# Fitting a minibinder to a strand edge and its flanking nonpolar patches

An exposed β-strand offers backbone hydrogen bonds to almost any partner, so specific recognition has to come from the side chains around it. At this site on a PVC-group NADPH-dependent 7-cyano-7-deazaguanine reductase, those side chains mix aromatic and aliphatic surface with charges of both signs. A binder has to cover the nonpolar parts without leaving polar groups buried and unpaired.

Target sequence: MARKAKSARLTLLGRSEARIPASPAEVTLETFSNPARRNYRIHFETSDFTALCPVTGQADFAKIEIDYIPDKFCIESKSLKFYLASFRNERGFNEAITNRILDDFIRACEPREANITASFSARGGIALTVRASFPDRSAERDSVEPAKSDGSAARRPAARR

Starting 63-residue minibinder: EKTVTINLDDDEAFDRFADLFKKNGVKNLDDFYDFIEKEFGDDEDFDSYFLEYFYYFAAMLDQ

Here is the predicted structure of the unmutated complex.
């Protein structure tokens, strides 16, 4: 039997006094069973994301958007909020942090597809945007395309294991 | 394809839906289906309301 706990009881929902963990390694992204029989897209967004610049140690701020088409499991929103907030003291390059978030998200809920867009505060008037997709697509091989962050861009022509 | 948007910065969304379900006696799936049909059954945006409300309800059932 494969590792599970995907149907494990949620622990954060309804607990308003829960403390934000010190690091993302201390957070379990919680899931619940997806009851729907049709494909639909769930879009999570927050403008409160912060992490630390790996060079200066100063806070970087970002809007994070994650969208996915669930298969068996949906991500529980309060656990995702705590997970993202736990990055507040993480040092990392913006690209590495963005890809780590996507990888952890995929591992937690095994979606049919998922996308992340992280829009970091710019210095000098130029916004830095990092995009990553699951399944991995040829769009990642081109220069970053400023295509709209619509949820349908990440069709899965071939499933990856 | 419909998209449900969940704003993680809205700290009160779960409590609002929990209170709404409690006030309307929504305790199980049958109650939920009756509730959603009663409230939005004739609404052209029914599917969007269904998906958003169901997301929060399913999360509550699985706790």
């Amino acid at each position: 039997m494969a590792r599970k706990a995907k149907s494990a009881r949620l622990t954060l929902l309804g607990r308003s006094e829960a403390r934000i963990p010190a690091s993302p390694a201390e957070v379990t992204l919680e899931t619940f069973s997806n009851p729907a029989r049709r494909n639909y897209r769930i879009h999570f967004e927050t403008s409160d994301f912060t992490a630390l610049c790996p060079v200066t140690g100063q806070a970087d701020f970002a809007k994070i958007e994650i969208d996915y088409i669930p298969d068996k499991f949906c991500i529980e929103s309060k656990s995702l909020k705590f997970y993202l907030a736990s990055f507040r003291n993480e040092r990392g390059f913006n690209e590495a942090i963005t890809n780590r978030i996507l990888d952890d998200f995929i591992r937690a809920c095994e979606p049919r597809e998922a996308n992340i867009t992280a829009s970091f505060s710019a210095r000098g008037g130029i916004a830095l945007t990092v995009r990553a997709s699951f399944p991995d697509r040829s769009a990642e091989r081109d220069s970053v395309e400023p295509a709209k962050s619509d949820g349908s861009a990440a069709r899965r022509p071939a499933a990856r294991r | 394809e419909k998209t449900v948007t969940i704003n993680l910065d809205d700290d009160e969304a779960f409590d609002r839906f929990a209170d709404l379900f409690k006030k309307n006696g929504v305790k199980n799936l049958d109650d939920f289906y009756d509730f959603i049909e009663k409230e939005f059954g004739d609404d052209e945006d029914f599917d969007s309301y269904f998906l958003e409300y169901f997301y929060y309800f399913a999360a509550m059932l699985d706790q």

The binder began with its first strand paired against target residues Arg41 to Glu45, and its third helix lying across the target's Phe32, Pro35 and Tyr40. All structures and outcomes here were computed, and none was checked by experiment.

## F54M

Binder Phe54, in helix 3, rested on target Pro35. Predicted scoring placed F54M far above the starting design, making it the running best. Met54 lay against target Phe32 instead, and the pose shifted, bringing binder Phe14 onto target Ser77 and Lys78. Removing the rigid ring probably let the helix settle better.

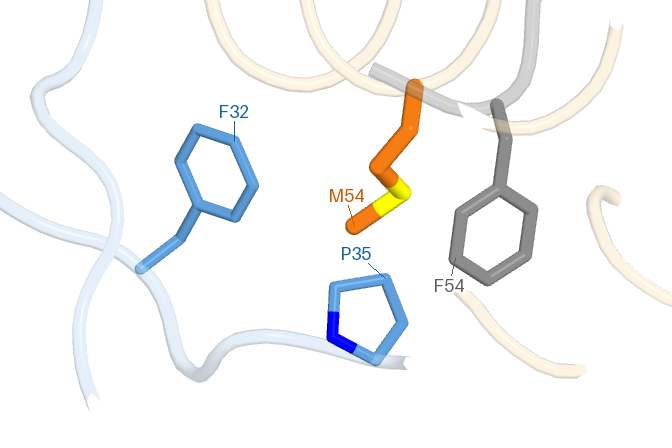
F54M with the old side chain in gray, the new one in orange, and target Phe32 and Pro35 in blue. These views use one predicted model apiece and draw its polar contacts as dashes; only those that persist from model to model count as bonds in the text.

## N7K

Asn7, on the binder's strand, touched target Glu45. The predicted affinity of N7K came out behind the running best. Lysine still touched Glu45, but target Thr46 lost its packing with binder Leu8 and its hydrogen bond with binder Asp9. The longer side chain may have disturbed the adjoining loop.

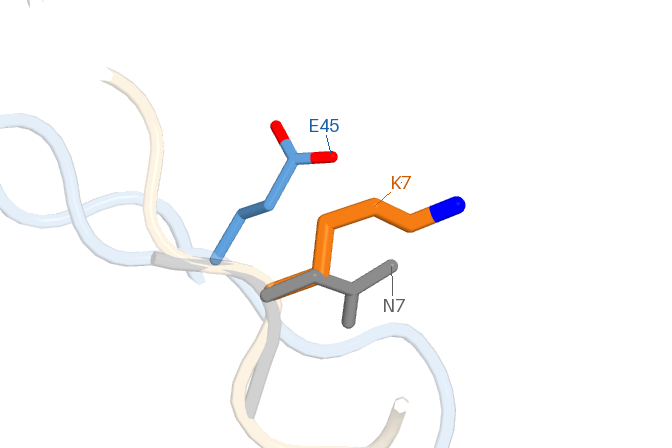
N7K beside target Glu45.

## L8E

Leu8, in the loop after the binder's strand, nestled among target Phe44, Glu45, Thr46, Ser77, Leu80 and Lys81. Modeling suggested that L8E greatly loosened binding. No reliable pose emerged, plausibly because a carboxylate is costly to bury against phenylalanine and leucine.

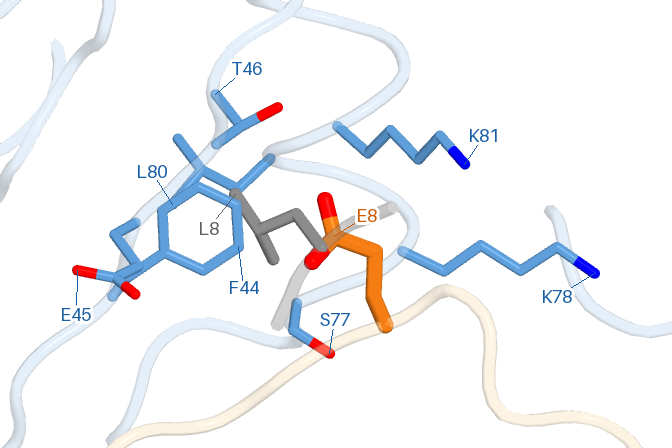
L8E with nearby target residues, including Phe44, Leu80 and Lys81.

## D62Y

Asp62, at the end of binder helix 3, touched target Glu76 and sat near the like charges of that residue and target Glu30. D62Y was predicted to score far below the running best. The binder adopted a different pose, in which Tyr62 had no lasting target contact. The ring may have been too bulky for the earlier arrangement.

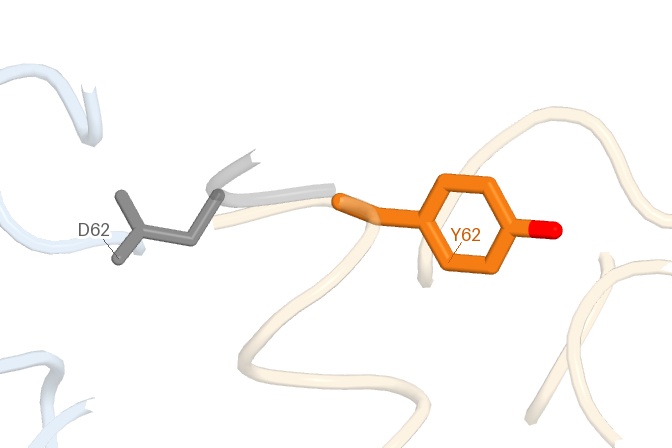
D62Y, with the old binder laid onto the new pose and no target residue close enough to draw.

## L8Q

Binder Leu8 filled the hollow between target Phe44 and Leu80. In predicted affinity, L8Q came out far behind the running best. Glutamine still touched both and hydrogen-bonded to the backbone of target Ser77, but the rest of leucine's packing disappeared and the pose shifted. The new bond apparently could not pay for burying an amide.

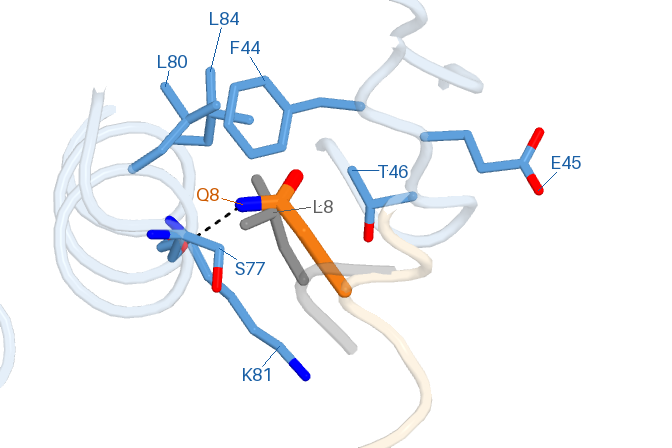
L8Q among target residues including Phe44, Ser77, Leu80 and Leu84.

## F14M

Phe14, in binder helix 1, leaned on target Ser77 and Lys78. The modeled complex suggested that F14M loosened binding. Methionine kept no consistent hold on the target, so the broad ring probably supplied packing that a thin, flexible chain could not.

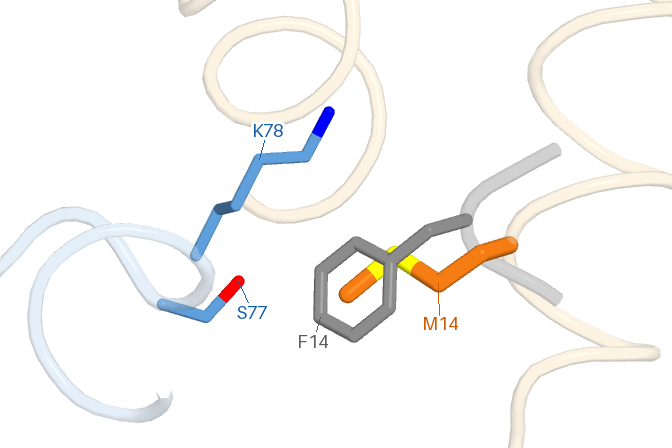
F14M near target Ser77 and Lys78.

## N7R

Binder Asn7 lay against target Glu45. Predicted scoring put N7R below the running best. Arginine formed a salt bridge with Glu45, yet the same contacts with target Thr46 vanished as with lysine. The ion pair seemed to be worth less than an undisturbed loop.

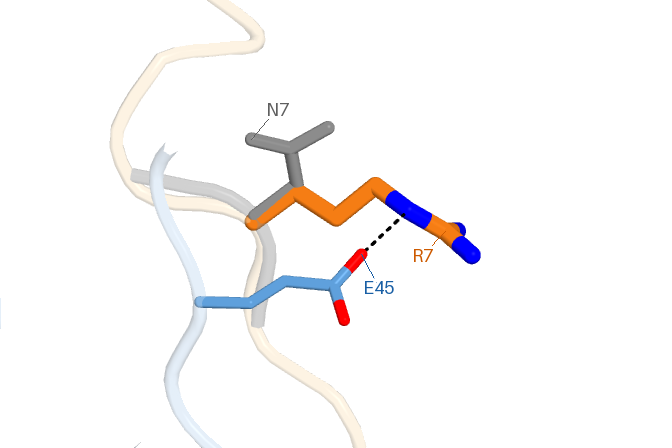
N7R beside target Glu45.

## F14E

The ring of binder Phe14 covered target Ser77 and Lys78. The computed affinity of F14E fell behind the running best. Glutamate made a salt bridge with target Lys81 instead, and the pose moved. As with methionine, lost ring packing was the likely cost.

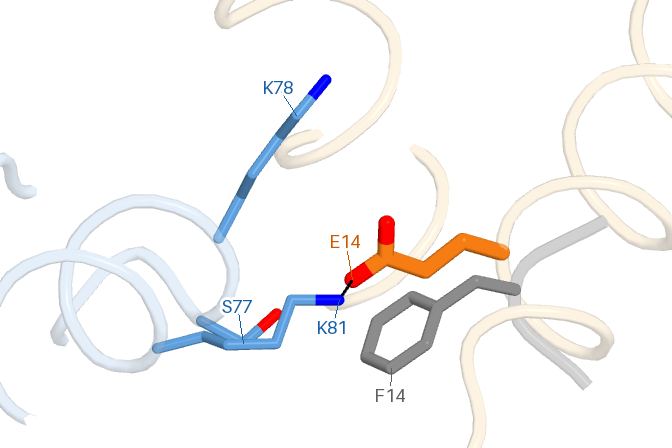
F14E with target Ser77, Lys78 and Lys81.

## M54I

Binder Met54 sat against target Phe32. The model suggested that M54I left binding about unchanged, and methionine stayed. Isoleucine reached both Phe32 and Pro35 of the target, so either aliphatic shape appeared to suit this spot.

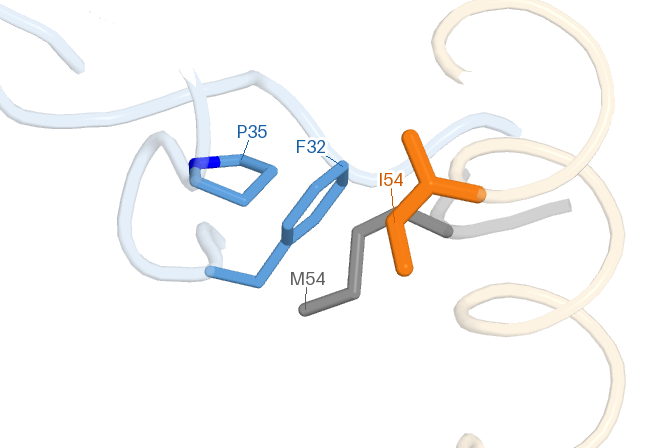
M54I with target Phe32 and Pro35.

## K22E

Lys22, in binder helix 1, had no persistent contact with the target. Predicted scoring placed K22E about level with the running best, and it was not kept. Glutamate found no partner either, which probably explained why reversing the charge mattered so little.

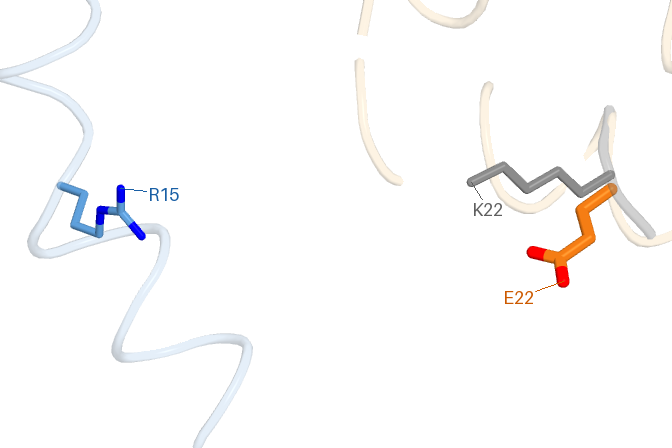
K22E with target Arg15.

## I6Y

Ile6, on the binder's strand, made backbone hydrogen bonds with target His43 and Glu45 while its side chain met target Phe44. The predicted affinity of I6Y came out far behind the running best. Tyrosine kept those interactions and added target Ile42, but the pose shifted. Crowding was a possible cause, though the contacts alone did not explain so large a drop.

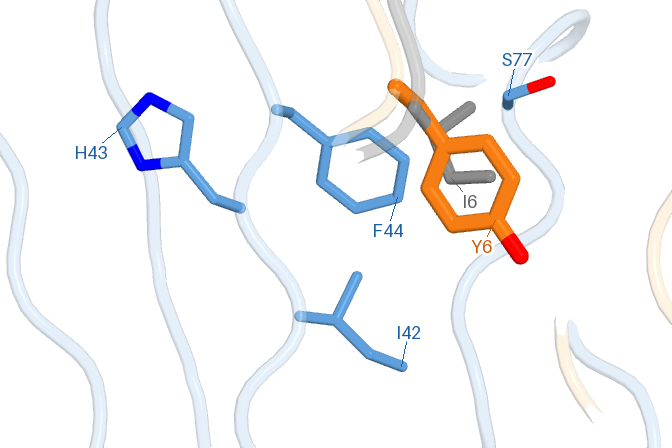
I6Y with target Ile42, His43, Phe44 and Ser77.

## S48F

Ser48, in binder helix 3, had no regular partner on the target. The modeled complex suggested that S48F tightened binding, and it joined F54M in the running best. Phe48 packed against target Tyr40. Next door, binder Asp47 lost a salt bridge with target Arg38 but gained contact with target Ala36 and a hydrogen bond to the backbone of target Arg37. The new aromatic packing likely drove the gain.

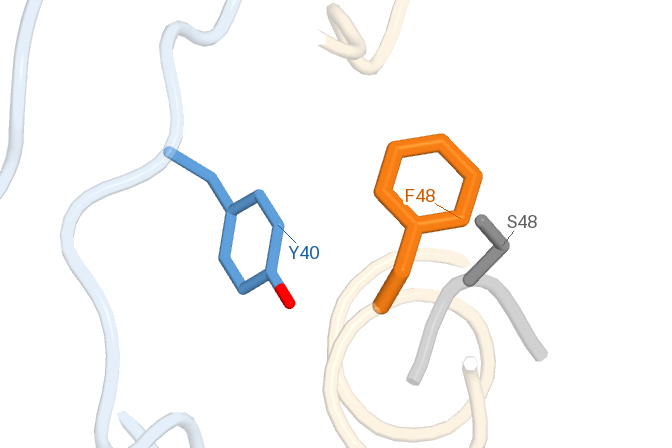
S48F beside target Tyr40.

## Y55G

Tyr55, in binder helix 3, sat among target Phe32, Ile42, Phe44 and Cys74 and hydrogen-bonded to target Tyr68. Y55G was predicted to score far below the running best. Glycine made only a backbone hydrogen bond to target Ser77. It presumably left the pocket empty and may also have destabilized the helix.

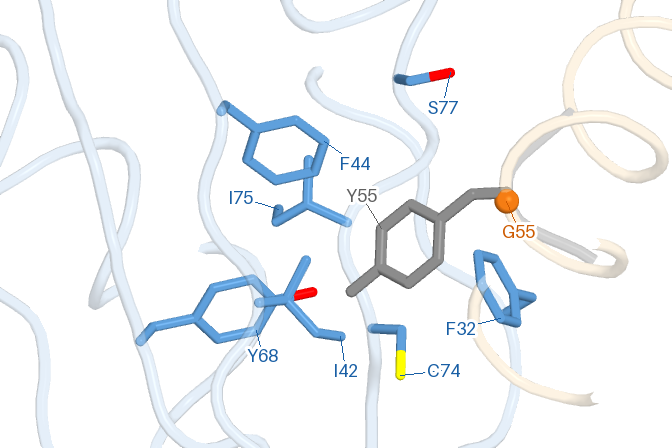
Y55G with target residues including Phe32, Ile42, Phe44, Tyr68 and Cys74.

## A59H

Ala59, in binder helix 3, touched target Lys78 and made a backbone hydrogen bond to target Glu76. The expected affinity of A59H came out about even with the running best, so alanine stayed. Histidine added packing on target Ser77 and a backbone hydrogen bond to Lys78. Binder Asp62 also reached that lysine while binder Phe14 lost it, so gains and losses may have canceled.

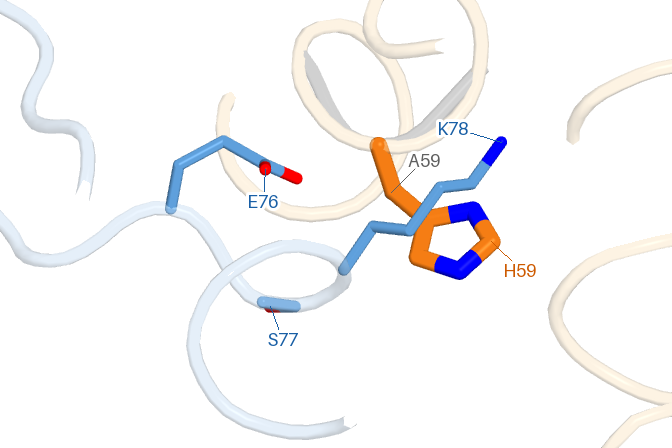
A59H with target Glu76, Ser77 and Lys78.

## L8K

Binder Leu8 now packed against target Phe44, Thr46, Ser77 and Leu80. Modeling suggested that L8K loosened binding sharply. The variant could not be placed on the target with confidence. Acid, amide and base had all fared badly here, pointing to a need for a nonpolar side chain.

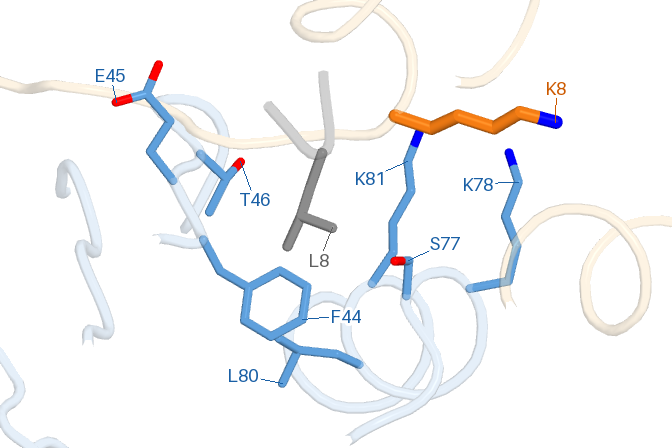
L8K laid onto the earlier design's pose, with target residues including Phe44, Leu80 and Lys81.

## F50L

Phe50, in binder helix 3, rested on target Pro35. Predicted scoring placed F50L above the running best, and it was carried forward. Leucine kept the proline contact, and binder Asp47 gained a hydrogen bond to target Tyr40. The smaller side chain may have let this end of the helix sit more snugly.

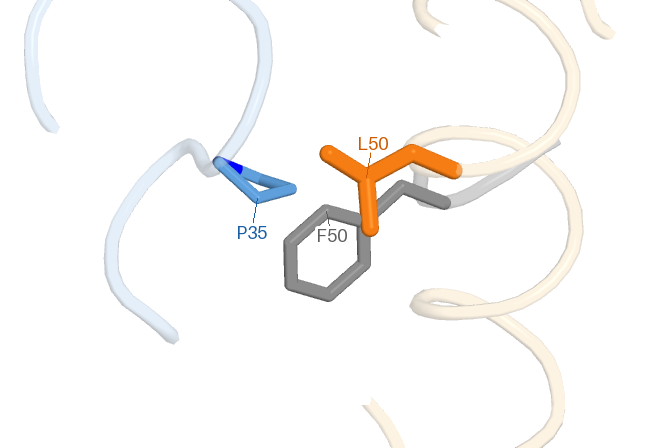
F50L beside target Pro35.

## D62A

Binder Asp62 still touched target Glu76, in the acidic patch that included target Glu30. The predicted affinity of D62A came out roughly even with the running best, and aspartate was retained. Alanine kept the Glu76 contact without the charge. Repulsion therefore seemed minor, and bulk looked the likelier problem with tyrosine.

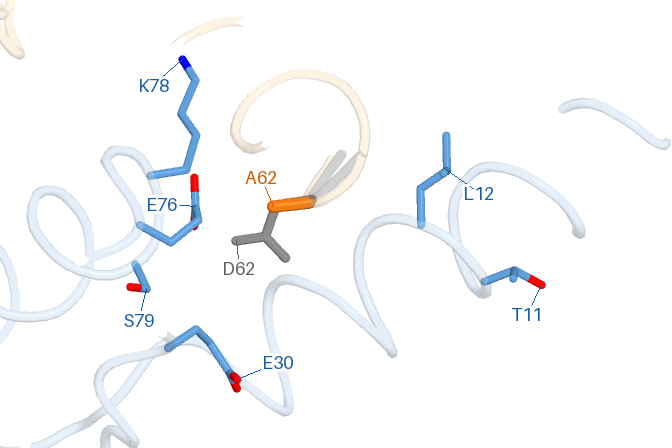
D62A with target residues including Glu30, Glu76 and Lys78.

## L51F

Leu51, in binder helix 3, fitted among target Pro35, Ala36, Tyr40 and Ile42. The modeled complex suggested that L51F loosened binding. Phenylalanine kept those neighbors and reached target Pro70, but the hydrogen bond from binder Asp47 to target Tyr40 was lost. The ring probably overfilled the space.

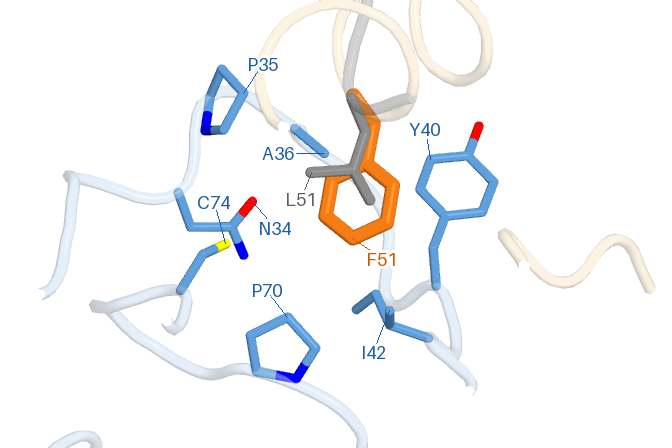
L51F with target residues including Pro35, Tyr40, Ile42 and Pro70.

## The best design overall

The top-ranked variant carried S48F, F50L and F54M. It was predicted to bind far better than the start, with a confidently modeled interface.

Final sequence: EKTVTINLDDDEAFDRFADLFKKNGVKNLDDFYDFIEKEFGDDEDFDFYLLEYMYYFAAMLDQ

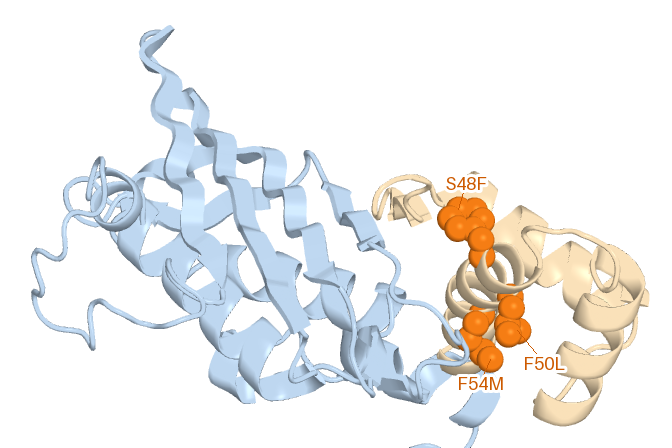
The final complex, with the target in pale blue, the binder in pale orange and side chains that differ from the start as orange spheres.

## What this target wants from a binder

The predictions favored a strand paired through binder Val4, Ile6 and Leu8 with the backbone of target Arg41, His43 and Glu45. Around target Phe44, they favored three binder anchors: isoleucine at 6, leucine at 8 and tyrosine at 55. Binder Phe14 added support against target Ser77 and Lys78.

Along helix 3, the preferred size depended on position. An aromatic ring at 48 suited target Tyr40, whereas leucine at 50 and 51 and methionine or isoleucine at 54 suited the surface around target Phe32 and Pro35 better than phenylalanine did.

The models disfavored polar or charged side chains at binder position 8, glycine at 55, tyrosine at 6 or 62, and long basic residues in place of Asn7. They tolerated glutamate at 22, histidine at 59 and alanine at 62. Overall, they favored well-fitted nonpolar packing over salt bridges gained at its expense.